The target is the DUF6504 domain-containing protein from an Anaerolineae bacterium.

Target sequence: MPTTIFQLITVELPVGAGHDALPAAFWWHGRRYEIAGYGRRWQDEDESWQHLLAQTRAGDTVELRRHGQTGEWQLARAWWQDAAV

Starting minibinder sequence: NLNLSPKERRKARLRAAALRAVAELEKMVDAGKSGEEVAAYLKQQVADLPQEDKDIVDNHIAENLSADTKRKLSKVASGENKWILRQLIVDDAQ

Co-folded model of the target and the binder:
């Protein structure tokens, strides 16, 4: 079951990447999450949000979304891996 | 339908490819195929597609996999191939 979040985040773009690049990392609650992989992407029917599934370096699955008009990013949902290690 | 626009025909072909992949994934897990075999098959199905088309195929696969097939895929998802499978089987509608 995912954790539902829908909170604004700060993203880092890859070096030399354009404005349409996918995030290399994001910051949430003072912690940096590196992205190790990208999954499928989709848009809302009204094109308000562009969604991306991503894998963090720690193995989490996250859904990130970017607002189509403002360009702001949110962490929408997370499937956190076991953090015991 | 031969009266579809080129764009509509492309989307129809991508959806058809995704439905074939769903059927094949079901057969593979029922036959006991490994996560490596399943992942290799999925990579091959989208290997030559632009990212936009790959996303269309992957989204149709995710939308059409049964809960039972998703559960079986989860059991074989391991190692370096785990992400390829997980990004198709996580519940993104609920």
């Amino acid at each position: 079951m995912p954790t539902t979040i829908f909170q604004l985040i700060t993203v880092e773009l890859p070096v030399g990447a354009g404005h349409d690049a996918l995030p290399a990392a994001f910051w949430w609650h003072g912690r940096r999450y590196e992205i190790a992989g990208y999954g499928r992407r989709w848009q809302d029917e009204d094109e308000s949000w562009q969604h991306l599934l991503a894998q963090t370096r720690a193995g989490d699955t996250v859904e990130l979304r970017r607002h189509g008009q403002t360009g702001e990013w949110q962490l929408a949902r997370a499937w956190w891996q076991d953090a015991a290690v | 339908n031969l009266n579809l626009s080129p764009k509509e025909r492309r989307k129809a072909r991508l959806r058809a490819a995704a439905l074939r992949a769903v059927a094949e994934l079901e057969k593979m897990v029922d036959a006991g195929k490994s996560g490596e075999e399943v992942a290799a098959y999925l990579k091959q199905q989208v290997a030559d597609l632009p990212q936009e088309d790959k996303d269309i195929v992957d989204n149709h696969i995710a939308e059409n996999l049964s809960a039972d097939t998703k559960r079986k895929l989860s059991k074989v998802a391991s190692g370096e191939n785990k992400w390829i499978l997980r990004q198709l089987i996580v519940d993104d509608a609920q």

All structures and outcomes described here are model predictions, and none has been checked by experiment.

The first variant, Q87F, is predicted to bind much worse than the starting design. In helix 5 of the binder, Q87 lies against target G39 and hydrogen bonds with R40, including its backbone. A phenyl ring is bulkier and lacks the polar amide, which may explain why the model cannot place this binder reliably.

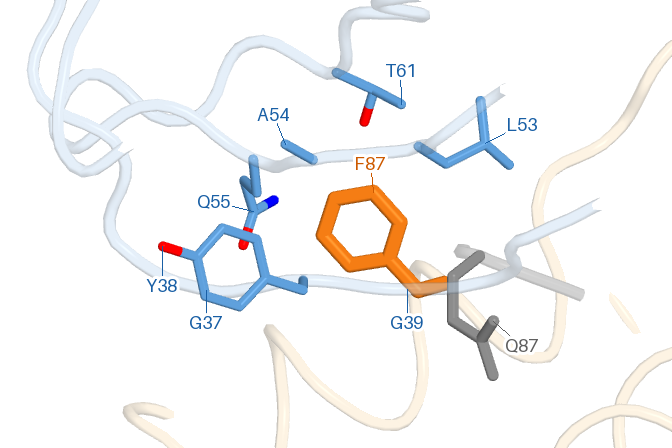
Q87F near target Y38, G39 and L53, with the old side chain in gray, the new one in orange and target residues in blue. Here and below, any dashes link polar atoms that lie close in one sampled model; some don't hold up in repeat predictions, and the text doesn't count them.

R86D, also in helix 5, leaves predicted binding about the same. The arginine hydrogen bonds to target T61, whereas the shorter aspartate makes no consistent contact, so that bond appears to contribute little. The starting design remains the parent sequence.

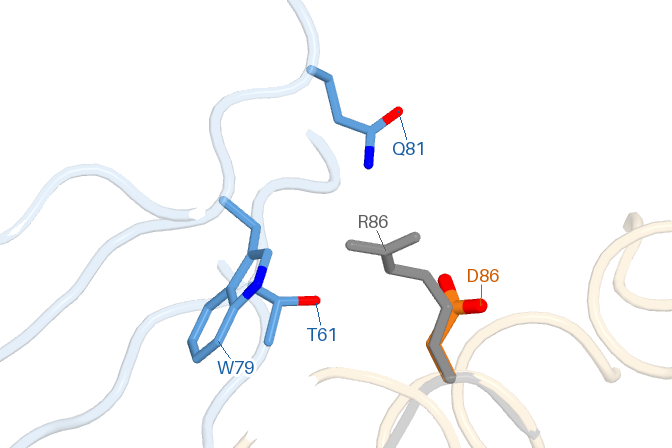
R86D with target T61, W79 and Q81.

V57I+W83L is predicted to bind much worse. Neither residue at binder position 57, in helix 3, engages the target steadily. W83, in helix 5, covers a patch formed by target Y38, G39, L53, A54, Q55 and T61, and hydrogen bonds to the Y38 backbone. Leucine contacts G37, Y38 and Q55 but leaves the rest uncovered. Losing the broad indole is the likelier cause, although the mutations are not separated.

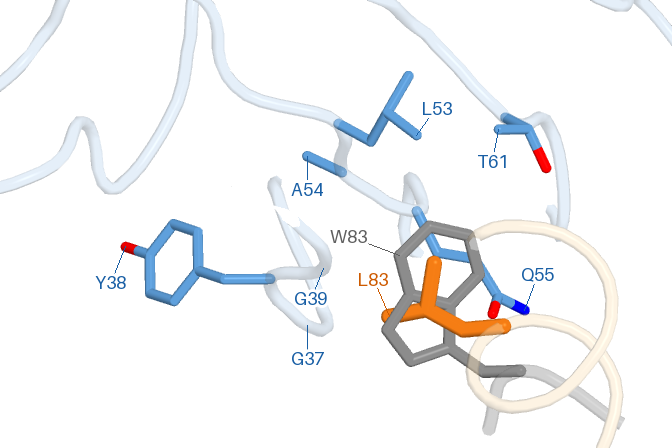
W83L against target G37, Y38, G39, L53, A54, Q55 and T61.

Predicted binding is also much worse for W83L+R86Y. Binder Y86 trades the hydrogen bond to target T61 for contact with W79, while L83 again falls short of target L53 and T61. The new aromatic contact does not seem to make up for the missing tryptophan.

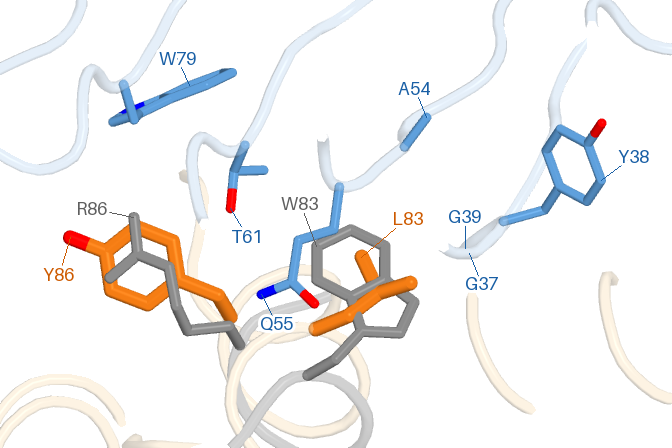
W83L+R86Y with target Y38, G39, Q55, T61 and W79.

With W83M+Q87M, the binder is predicted to bind much worse and has no dependable placement on the target. Flexible methionines offer neither the flat face of an indole nor the hydrogen bonding of an amide, and either loss could be responsible.

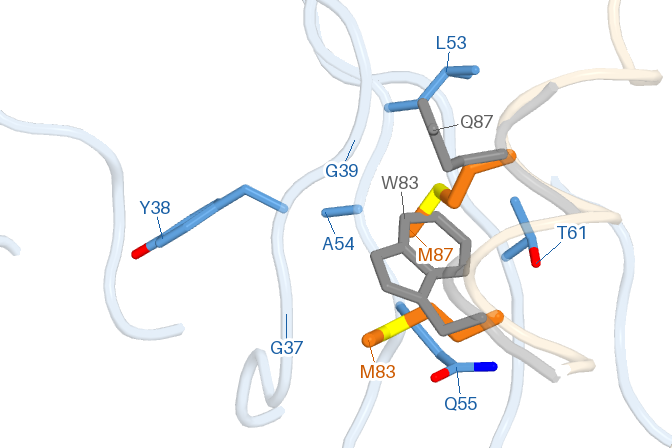
W83M+Q87M near target Y38, G39, L53 and Q55.

D58S, in helix 3, is predicted to bind much worse. Serine touches target R40 just as aspartate does, while binder N59 loses its packing against R40 and W83 its bond to target Y38. The contacts give no clear explanation, but a negative charge beside the arginine may help even without a salt bridge.

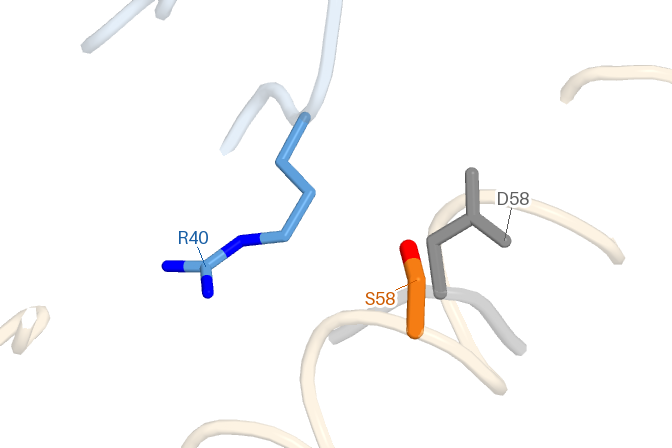
D58S beside target R40.

The D55N variant is predicted to bind better and becomes the parent sequence. Binder D55, in helix 3, forms a salt bridge with target R41. Asparagine keeps the contact with R41 but hydrogen bonds to its backbone instead. An amide can donate a hydrogen bond where a carboxylate cannot, and pinning the target's strand may be worth more than pairing with a flexible charged side chain.

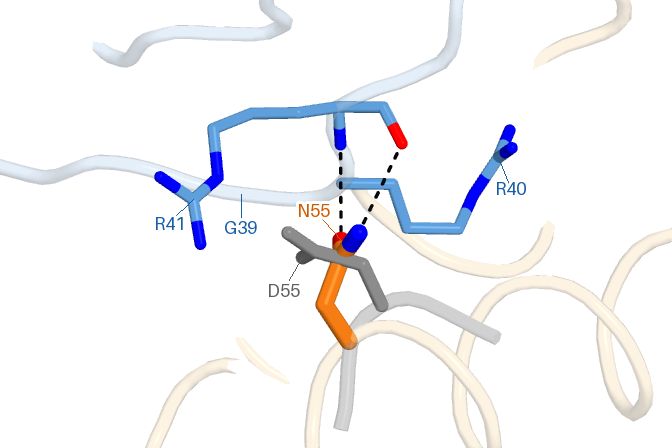
D55N with target G39, R40 and R41.

On this new parent, N59E is predicted to bind much worse. One helical turn beyond N55, binder N59 rests against target R40 and hydrogen bonds both to it and to the R41 backbone. Glutamate might look attractive beside these arginines, yet the modelled complex becomes uncertain. The position probably needs the length and bonding pattern of asparagine.

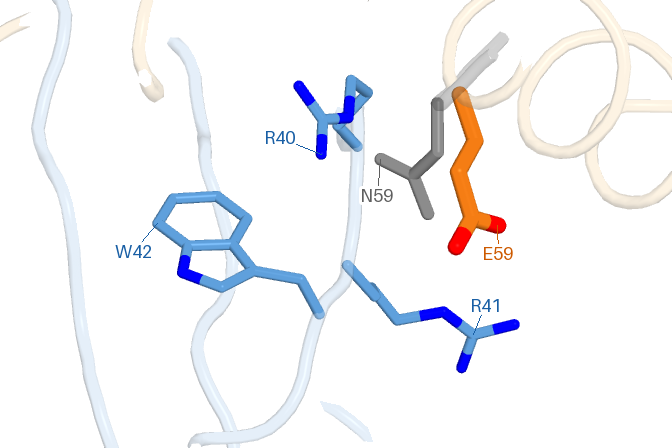
N59E near target R40, R41 and W42.

A62I is likewise predicted to bind much worse. Binder A62, another turn along helix 3, sits against target R40, and with isoleucine no reliable binding mode emerges. A nonpolar side chain that branches close to the backbone may crowd the arginine.

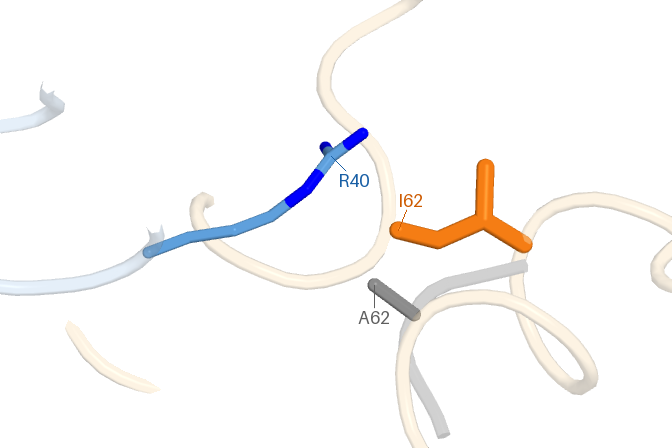
A62I beside target R40.

For N55D+W83I, the prediction is much worse binding. Binder position 55 returns to its salt bridge with target R41 and gives up the backbone bond. I83 contacts target G37, Y38, A54 and Q55 but misses G39, L53 and T61. The reversion undoes an earlier gain, and the smaller side chain at 83 probably adds to the loss.

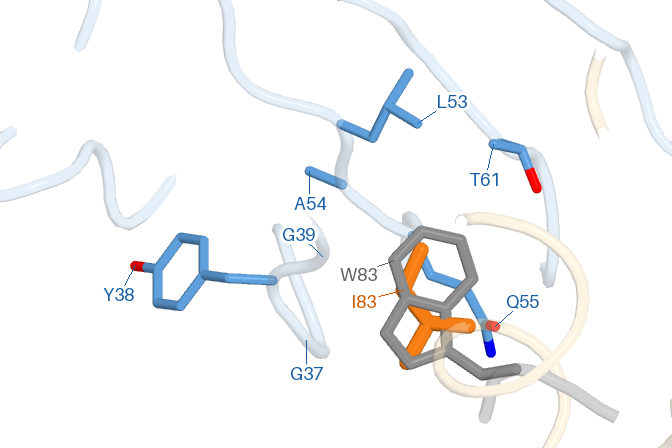
W83I against target G37, Y38, G39, L53, A54, Q55 and T61.

E52H+N55L is predicted to bind much worse than the parent sequence. In helix 3, binder E52 only grazes target R41, and histidine has no persistent contact. L55 lies against target G39 and loses the bond to the R41 backbone. Binder A77 and K82 pick up contacts with the target's C-terminal tail, at A83 and V85, without rescuing the variant.

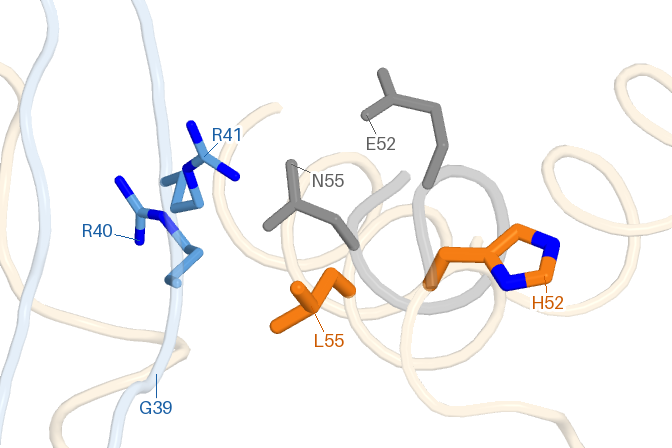
E52H+N55L near target G39, R40 and R41.

N55L alone is also predicted to bind much worse, so the histidine is not needed for that loss. Leucine merely brushes target G39, R40 and R41, and the same tail contacts appear. It is close to asparagine in size, which suggests that polar bonding is what counts here.

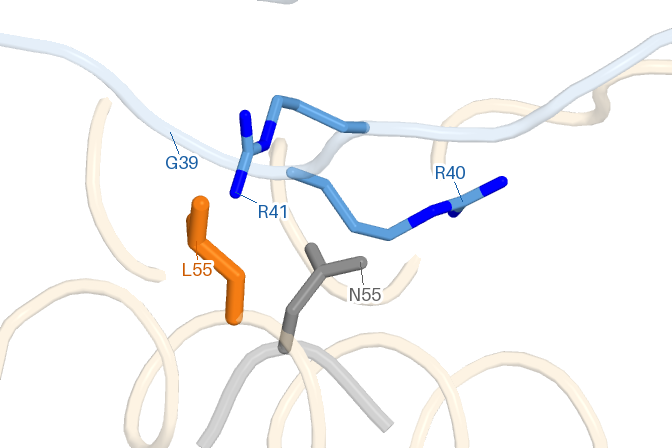
N55L near target G39, R40 and R41.

The pair D58G+A62P gives much worse predicted binding. Binder G58 makes a backbone hydrogen bond to target R40, but the aspartate's packing and charge are gone, and P62 hardly reaches the arginine. Glycine and proline both tend to destabilize helices, so a disturbed helix 3 may contribute.

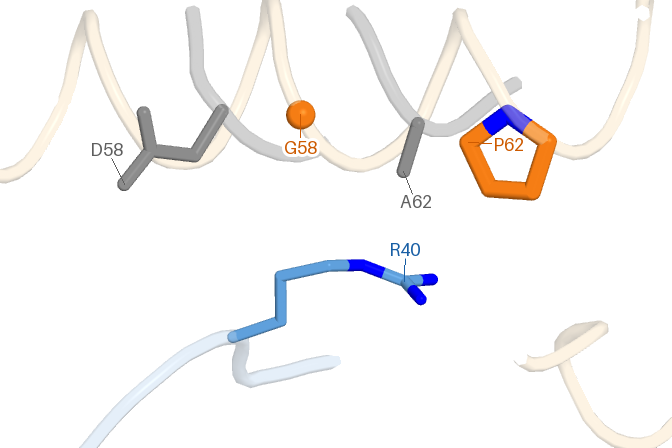
D58G+A62P around target R40.

A62S makes little difference to predicted binding and is not carried forward. Serine keeps the contact with target R40 and adds a hydrogen bond to it. Other contacts shift, with binder N59 no longer packed against R40 or Q87 against target G39, so gains and losses may cancel.

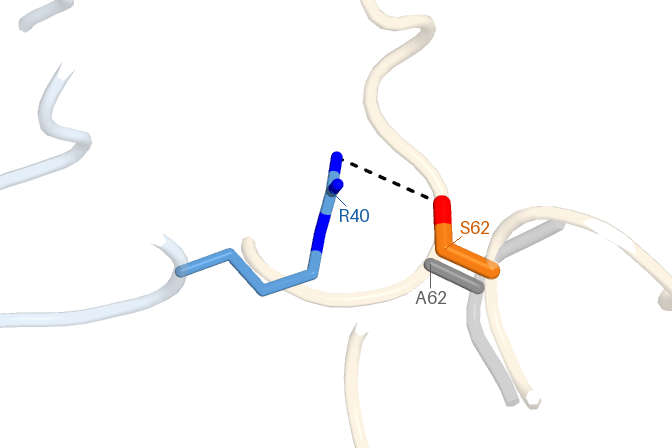
A62S beside target R40.

The N59H variant is predicted to bind much worse. Histidine only skims target R40 and W42 and keeps none of the asparagine's hydrogen bonds, and binder N55 also loses its bond to the target R41 backbone. As with glutamate, a larger polar group seems unable to reproduce the asparagine's fit.

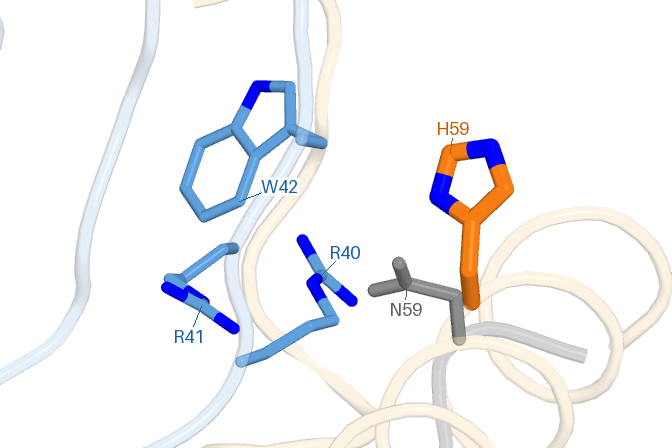
N59H near target R40, R41 and W42.

D58L+A93S is predicted to bind worse. Binder L58 still lies against target R40 but brings no charge. In the binder's C-terminal loop, S93 hydrogen bonds to target R77, replacing a backbone bond from A93 to target W42. The result fits a preference for aspartate at 58, though either mutation could contribute.

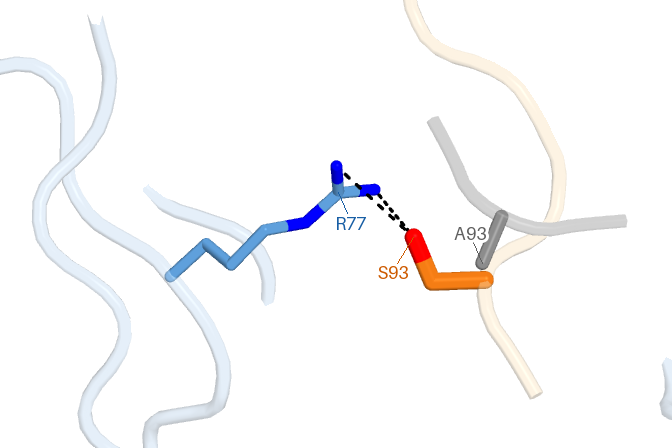
A93S beside target R77.

Predicted binding is worse with Q87I+D92S too. Binder I87 contacts target G39 and R40 and keeps its own backbone bond to R40, but has no amide to bond with the strand. In the C-terminal loop, binder D92 gives up a salt bridge with target R40, and S92 meets W42 instead. Both mutations remove a polar interaction with R40, and their effects cannot be separated.

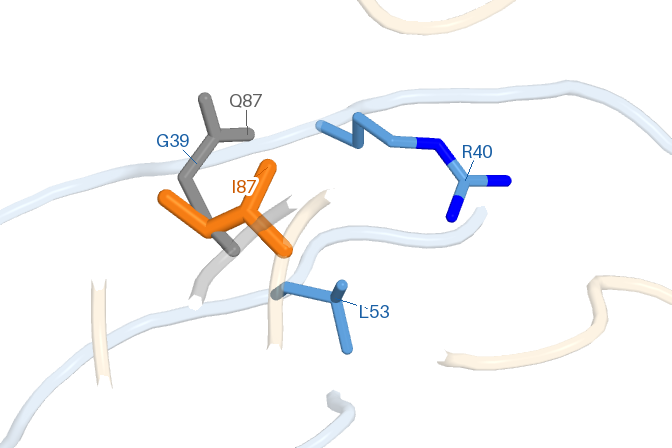
Q87I with target G39, R40 and L53.

A62Q+L88I is predicted to bind much better and becomes the parent sequence. Binder Q62 lies against target R40, as alanine does, while position 88 in helix 5 goes from a marginal contact with R40 to no steady one. Glutamine, polar and unbranched near the backbone, may fit alongside the arginine where isoleucine does not, but neither mutation is tried alone. Binder A77 and K82 engage the target's tail, and W83 loses its bond to target Y38. Those shifts also occur in poorer variants, so the contacts do not fully explain the gain.

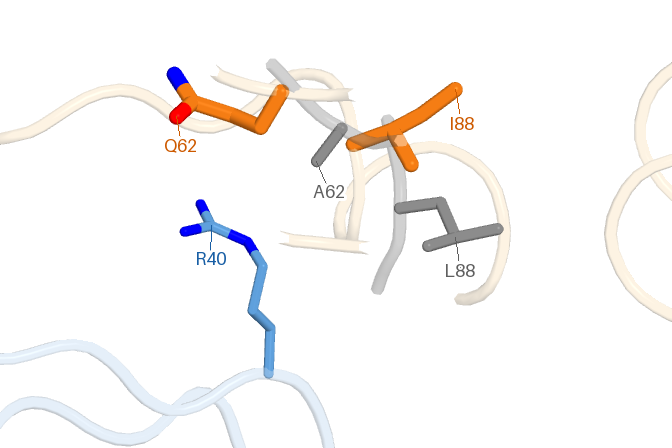
A62Q+L88I near target R40.

The best design overall carries D55N+A62Q+L88I. It is predicted to bind much better than the starting design, with a confidently modelled interface.

Final sequence: NLNLSPKERRKARLRAAALRAVAELEKMVDAGKSGEEVAAYLKQQVADLPQEDKNIVDNHIQENLSADTKRKLSKVASGENKWILRQIIVDDAQ

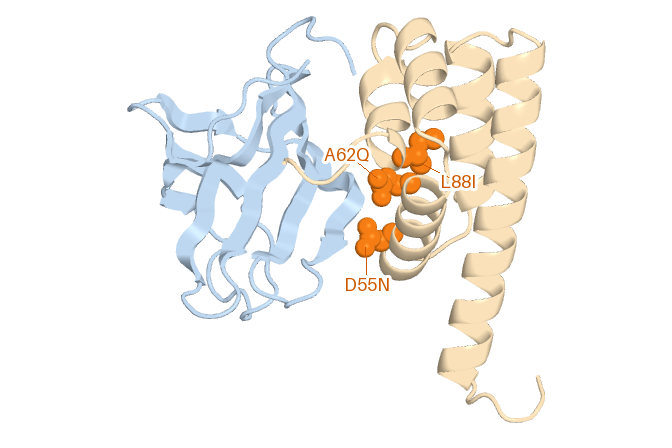
The final complex, with the target in pale blue, the binder in pale orange and the side chains that differ from the start as orange spheres.

The predictions favor a binder that grips the target's G39–R41 strand with well-fitted amides: asparagines at binder positions 55 and 59 bonding to the R41 backbone, and glutamine at 87 bonding to that of R40. Around the target's R40 side chain, they favor aspartate at 58 and glutamine at 62, the latter together with isoleucine at 88, although alanine and serine are tolerated at 62. They also favor tryptophan at 83, whose coverage of the patch from target Y38 and G39 to L53–Q55 and T61 seems to matter more than its hydrogen bond. Binder position 86 appears more forgiving, and contacts with the target's tail do not by themselves signal improvement.

The models argue against smaller nonpolar residues at binder position 83, hydrophobic replacements at 55 or 87, larger side chains at 59, loss of the acid at 58, and isoleucine or probably proline at 62. Despite the target's arginines, extra negative charge is not a general route to better predicted binding, since asparagine outperforms the acid tried at both 55 and 59.